Target, the helix-turn-helix domain of DnaA from Alphaproteobacteria: MSGYDIRKLALTPAQKILSEVADRHGLTVADLRGRSRGTTIVRARQEAMYRLRAELTLSCPTVAGVINRDHTTVSHGAHAHADRHGLPKTWRTREAR

Starting nanobody, numbered sequentially along its chain: QVQLVESGGGLVQAGGSLRLSCAASGFTISNSMSHWYRQAPGKEREWVAAIYGSYGTTHYADSVKGRFTISRDNAKNTVYLQMNSLKPEDTAVYYCNVHKFLRGGGSADYWGQGTQVTVSS

The two are predicted to dock like this:
């Protein structure tokens, strides 16, 4: 390959979801993966966590790598998003005490 | 203007089948988060099935797995629920729902009017 052509490699489905979420919120993918803590950014991350879990059936550890978080944060974030929006928790529901 | 119109409900004997349709207008369903919910008298509304995103990833509640199939026809802009091996406990009003994410981080839920499914023993 003539040098490094990462942009000619198709975005993965996960990268496409991150880009879509960032664009809709007026953010960048770097913002989603970064340390900013405003309510808008936190909610955008949680939306991405939900979509990665539900649309792509990715595990919490896999989503954690995609969005630069720990897997516990991903689990809580996907649940929080589902509850906030009245969406089904499409992953297996355990004792959610 | 977004509309969801359900059809296909009715009275059926236990063990029978029905196919529900949800025709969407005012938006394209191919990338949406589409759901079927149901509500029996005196009970909370419960999620039944979902079909998500451009990949059409499907999800089902445990109570309907193996009996119900959600599908989507993008050319007709319609979501379906094929219900086989129906039981009296499937008796409910079935609702189509689409959850849409809006710019600026908002969201909208669109609901159909509901279609009655009655399963007699």
């Amino acid at each position: 390959m003539s040098g490094y052509d990462i942009r000619k490699l198709a975005l993965t489905p996960a990268q496409k979801i991150l880009s879509e979420v960032a664009d809709r919120h007026g953010l960048t993918v770097a913002d989603l993966r970064g340390r900013s803590r405003g309510t808008t950014i936190v909610r955008a991350r949680q939306e991405a966590m939900y979509r990665l879990r539900a649309e792509l059936t990715l595990s919490c550890p896999t989503v954690a790598g995609v969005i630069n978080r720990d897997h516990t944060t991903v689990s809580h974030g996907a649940h929080a998003h589902a509850d906030r929006h009245g969406l089904p928790k499409t992953w297996r529901t355990r004792e959610a005490r | 203007q977004v509309q969801l119109v359900e059809s296909g409900g009715g009275l059926v004997q236990a063990g029978g089948s029905l196919r529900l349709s949800c025709a969407a207008s005012g938006f394209t369903i191919s990338n949406s988060m589409s759901h079927w919910y149901r509500q029996a008298p005196g009970k909370e509304r419960e999620w039944v099935a979902a079909i998500y995103g451009s990949y059409g990833t499907t999800h089902y509640a445990d109570s309907v797995k193996g009996r119900f199939t959600i599908s989507r026809d993008n050319a007709k802009n319609t979501v379906y629920l094929q219900m086989n091996s129906l039981k009296p406990e499937d008796t409910a009003v079935y609702y189509c729902n689409v959850h849409k994410f809006l710019r600026g981080g908002g969201s909208a839920d669109y609901w159909g009017q509901g279609t009655q499914v009655t399963v007699s023993s």

The site combines helical target residues, including R24, E47, Y50, A54, E55 and H85, with a loop containing G86, L87, P88 and T90. The nanobody meets it with all three CDRs and part of its framework. All structures and binding effects here are computed and would need confirming by experiment.

Each trial makes replacements in the nanobody and is compared with the baseline, the best design up to that point.

What does H59Y do in CDR2?

Result: The variant is expected to be a much weaker binder. H59 hydrogen-bonds to the backbone of target A54 and rests against T90. With tyrosine there is no reliable binding pose, perhaps because the longer side chain cannot fit while keeping that bond.

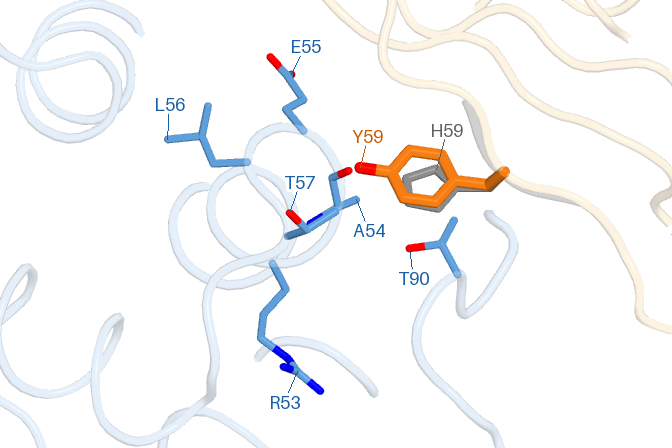
H59Y superimposed near target A54, E55 and T90, with the old side chain gray, the new one orange and target residues blue. The close-ups each come from a single predicted structure, whose polar contacts are dashed; the text follows the consensus of the predictions, so the two can differ.

How does Y52H fare in the same loop?

Result: It is computed to be strongly unfavorable. Y52 hydrogen-bonds to target Y50 and packs against Y50, A54, E55 and T90. The histidine variant cannot be placed with confidence; its smaller ring may lack the reach for these contacts.

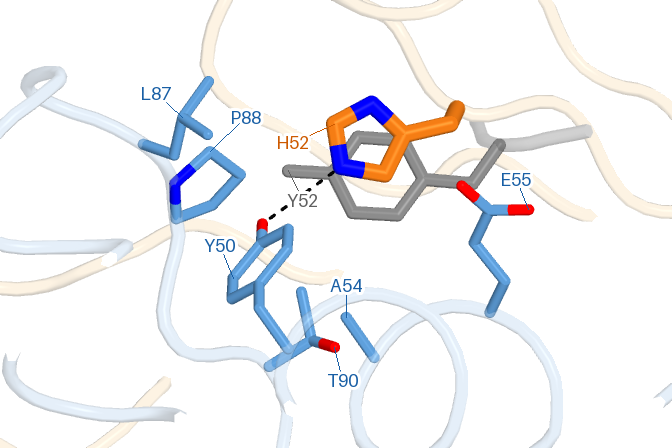
Y52H beside target Y50, A54, E55 and T90.

What follows from T57K, also in CDR2?

Result: A far weaker binder is expected. T57 lies against target E55 and hydrogen-bonds to its backbone. Lysine might seem a natural partner for glutamate, but the pose becomes uncertain, suggesting that a short hydroxyl side chain matters more here than opposite charge.

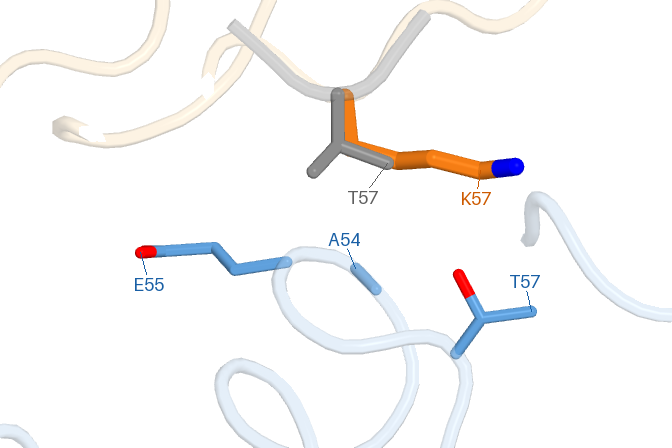
T57K with target A54, E55 and T57.

What is the effect of R103S/G105S in CDR3?

Result: The pair is computed to be about neutral. Both positions only graze the target, near R24 and H25, and the serines remain peripheral. Binder G104 gains a backbone hydrogen bond to target H25, while framework Y37 loses its bond to target G86, changes that may offset each other. The starting design remains the baseline.

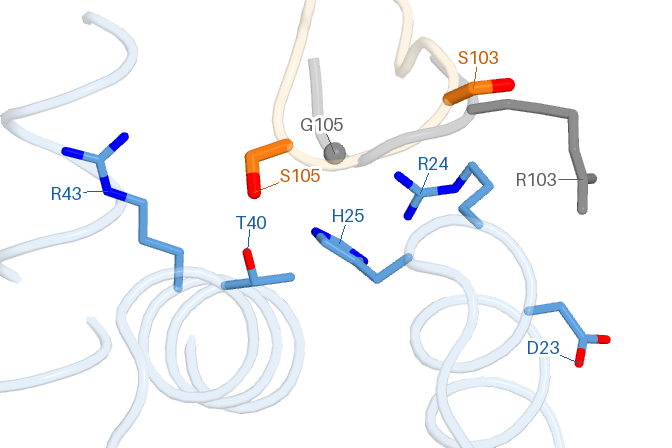
R103S/G105S near target R24, H25 and R43.

How does R103P compare?

Result: This replacement is computed to be favorable and enters the baseline. Like the arginine, proline only brushes target R24. The gains lie elsewhere: binder G105 forms a backbone-to-backbone hydrogen bond with R24, and binder M33 now touches target E55. Since serine in the previous pair brought no benefit, the likelier cause is proline restraining the loop, rather than removal of the charge.

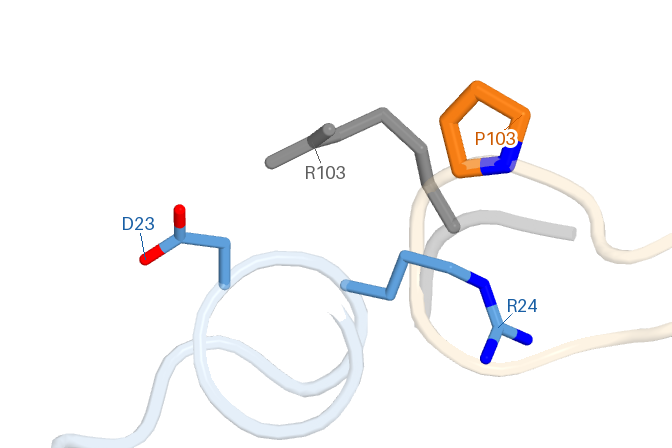
R103P next to target D23 and R24.

What happens with Y52F/Y55L in CDR2?

Result: The variant is expected to bind much more weakly. Y52F removes the hydroxyl at the contact with target Y50, and Y55L removes the ring lying against target P13 and L56. No dependable pose emerges, and this trial alone cannot separate the two effects.

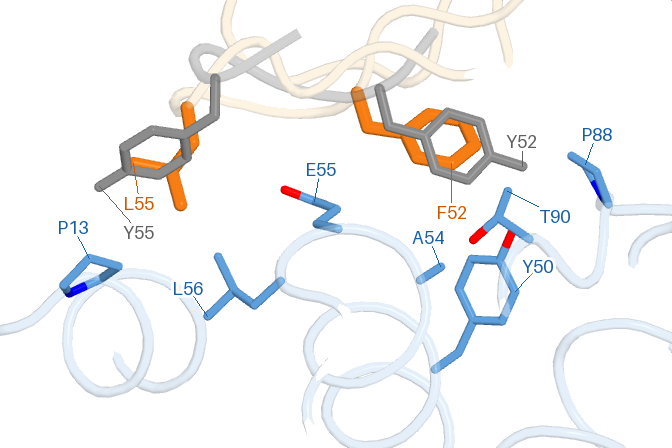
Y52F/Y55L with target P13, Y50, A54 and L56.

What about Y52F alone?

Result: It is computed to be highly unfavorable. Phenylalanine keeps the ring but cannot hydrogen-bond to target Y50, and the pose is again uncertain. Together with Y52H, this suggests that the position needs a hydroxyl held at tyrosine's full reach. Y52F could also account for the previous outcome, leaving Y55L unresolved.

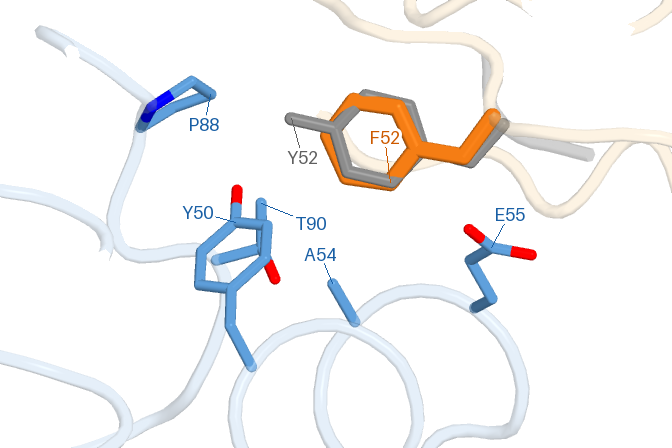
Y52F near target Y50, A54 and E55.

How does Y52F/P103W perform?

Result: A much weaker binder is expected. The pair removes the hydroxyl facing target Y50 and puts a bulky ring in place of the CDR3 proline near target R24. The model finds no convincing pose. Because Y52F does that by itself, all we learn about tryptophan is that it does not compensate.

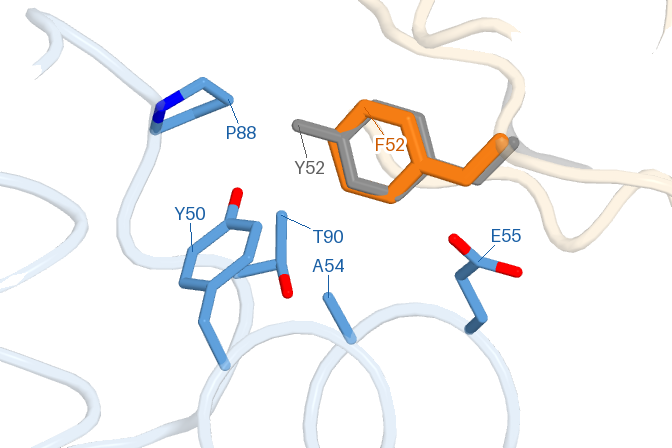
Y52F, from the Y52F/P103W pair, with target Y50, A54 and T90.

What does H35W/H99W do across CDR1 and CDR3?

Result: The combination is computed to be very unfavorable. H35 sits against target P88, and H99 against target H85 and L87. The variant has no well-defined pose. Two tryptophans may overcrowd this stretch, although either one could be responsible.

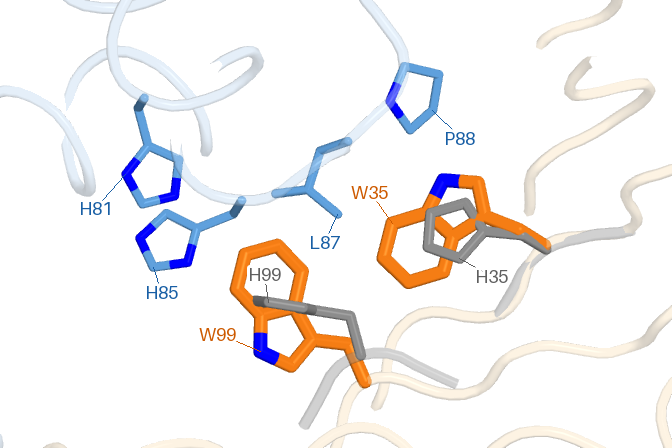
H35W/H99W superimposed near target H85, L87 and P88.

What comes of F101N in CDR3?

Result: The variant is expected to be a far weaker binder. F101 lies against target R24, E47 and R51, whose long side chains offer packing surface as well as charge. With asparagine the pose cannot be trusted, probably because a small amide cannot replace the ring's broad face.

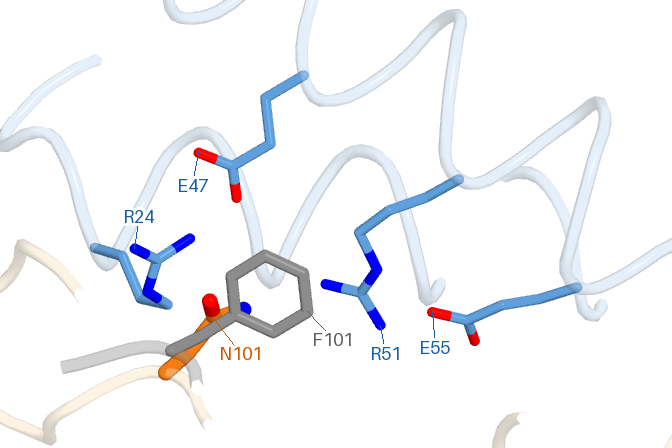
F101N superimposed among target R24, E47 and R51.

How does Y55H/F101Y, spanning CDR2 and CDR3, turn out?

Result: It is computed to be strongly unfavorable. The nanobody shifts on the target. Position 55 leaves target P13 and L56 for H85 and G86. Position 101 leaves R24, E47 and R51 for Y50, A54, E55 and P88, hydrogen-bonding to E55, and binder M33 loses its E55 contact. New contacts in a displaced pose need not make up for the old ones.

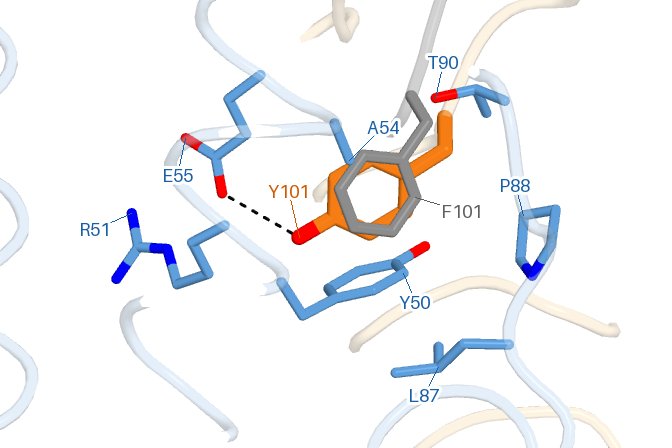
F101Y, from Y55H/F101Y, overlaid near target Y50, A54, E55 and P88.

What does L102F/S107Y change in CDR3?

Result: Binding is expected to stay about the same, so the baseline stands. Position 102 keeps its hydrogen bond to target R24, which uses the binder's backbone. Where S107 scarcely reached target H85, tyrosine packs against E47, H81 and H85 and hydrogen-bonds to E47. The contacts do not explain why this brings no gain.

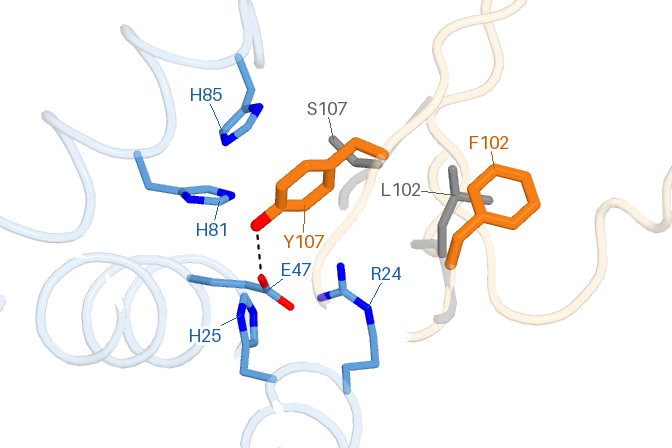
L102F/S107Y with target R24, E47, H81 and H85.

What is the outcome of H99F/F101Y in CDR3?

Result: The variant is expected to be a stronger binder, and both replacements are carried forward. F99 retains the contacts with target H85 and L87, offering a less polar ring that may suit the leucine. Y101 stays against R24, E47 and R51 while adding packing and a hydrogen bond with H81. Binder H59 also gains contact with target A54. Neither replacement can take sole credit, but tyrosine can evidently fit at 101, which casts suspicion on Y55H in the earlier pair.

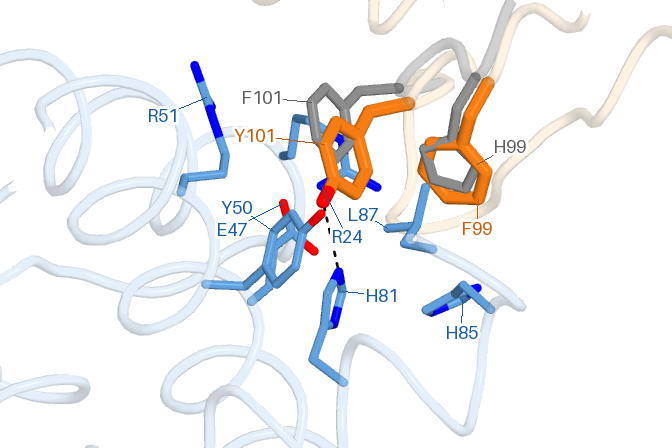
H99F/F101Y among target R24, E47, R51, H81, H85 and L87.

Where does Y55H/Y101R lead?

Result: It is computed to be highly unfavorable. The nanobody adopts a different pose, in which H55 has no consistent target contact and R101 lies against target P61, A64 and G65. Losing the tyrosine on P13 and L56 may contribute, as may bringing a positive charge near target R24 and R51.

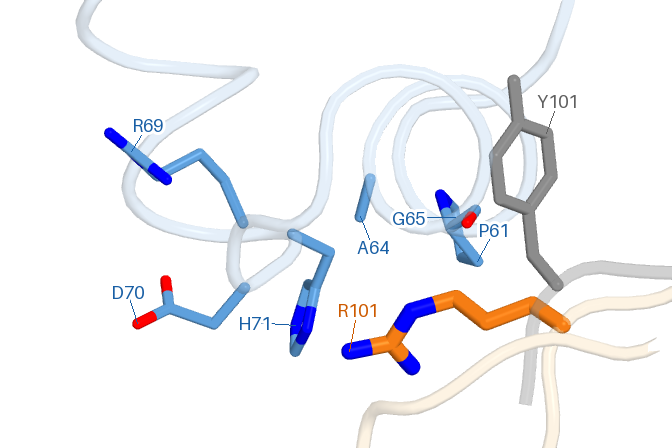
Y101R, from Y55H/Y101R, overlaid near target P61, A64 and G65.

How does M33F/S107T, in CDR1 and CDR3, fare?

Result: The pair is computed to be favorable and joins the baseline. M33 touched target Y50, E55 and L87, whereas F33 lies against R51 and E55. T107 packs against target H85, which serine only skimmed. The rigid ring, the added methyl group or both may improve the fit, even though binder G104 loses its backbone hydrogen bond with target R24.

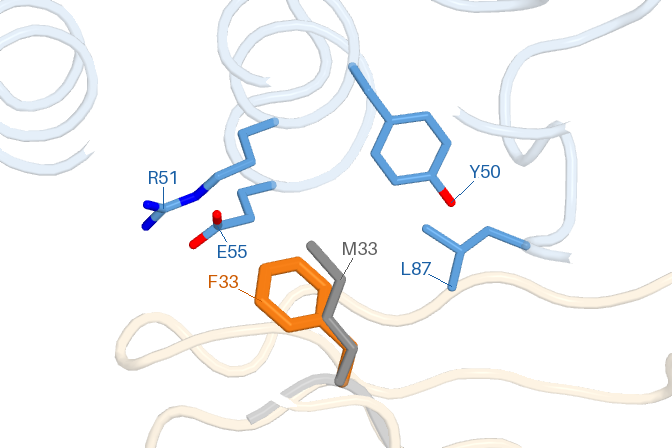
M33F with target Y50, R51, E55 and L87.

What does G106S do in CDR3?

Result: The replacement is computed to be essentially neutral and is not kept. Glycine and serine both hydrogen-bond to target R24 through their backbone, so the small side chain appears to be tolerated without adding much.

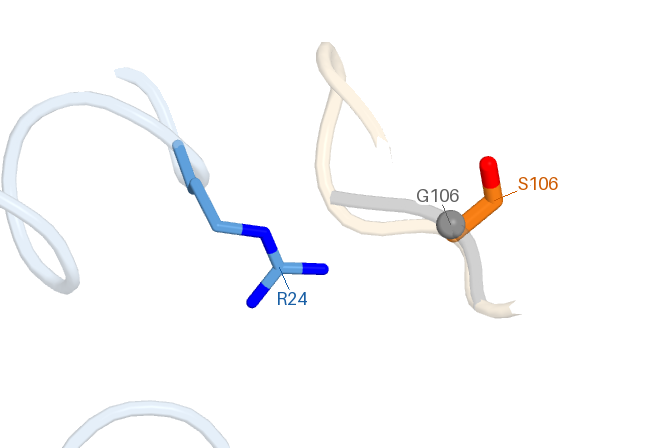
G106S beside target R24.

What is the effect of Y52N/G53L in CDR2?

Result: A much weaker binder is expected, with no reliable pose. Asparagine is polar but probably too short to reproduce Y52's bond to target Y50 and its packing against A54 and T90. Leucine adds bulk where G53 only just meets target E55, and its share of the effect is unknown.

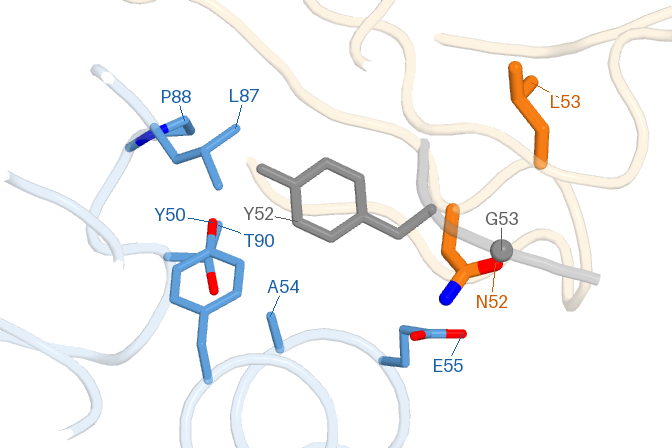
Y52N/G53L superimposed near target Y50, A54, E55 and T90.

The best design overall carries M33F/H99F/F101Y/R103P/S107T. It has a confidently modelled interface and is expected to be a much stronger binder than the starting nanobody.

Final sequence: QVQLVESGGGLVQAGGSLRLSCAASGFTISNSFSHWYRQAPGKEREWVAAIYGSYGTTHYADSVKGRFTISRDNAKNTVYLQMNSLKPEDTAVYYCNVFKYLPGGGTADYWGQGTQVTVSS

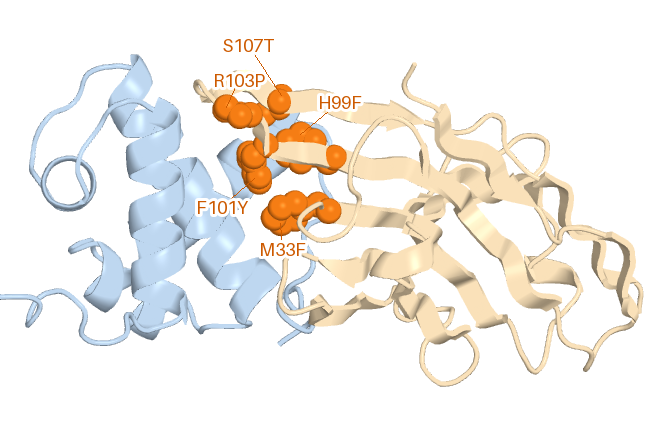
The final complex, with the target pale blue, the nanobody pale orange and side chains that differ from the start as orange spheres.

Against this target, the predictions favor keeping the original CDR2. Binder Y52 supplies a ring and hydroxyl at target Y50, while binder T57 and H59 hydrogen-bond to the backbone of target E55 and A54. Binder Y55 covers target P13 and L56, though it was only ever replaced in pairs. Along the target's G86 to T90 loop, binder H35, Y37 and W47 remain in place.

The predictions also favor aromatic rings at binder 33, 99 and 101, facing target R51 and E55, H85 and L87, and R24, E47 and R51, respectively. A hydroxyl at 101 reaches target H81, and threonine at 107 fits against H85, although these four choices were adopted in pairs. Proline at 103 appears to help CDR3 present its backbone to target R24.

Avoid replacing Y52, lengthening the side chains at 57 or 59, putting tryptophans at both 35 and 99, or giving up the ring at 101. In these predictions, neither opposite charge nor extra contacts guarantee a gain, and the improvements come from modest changes that preserve the pose.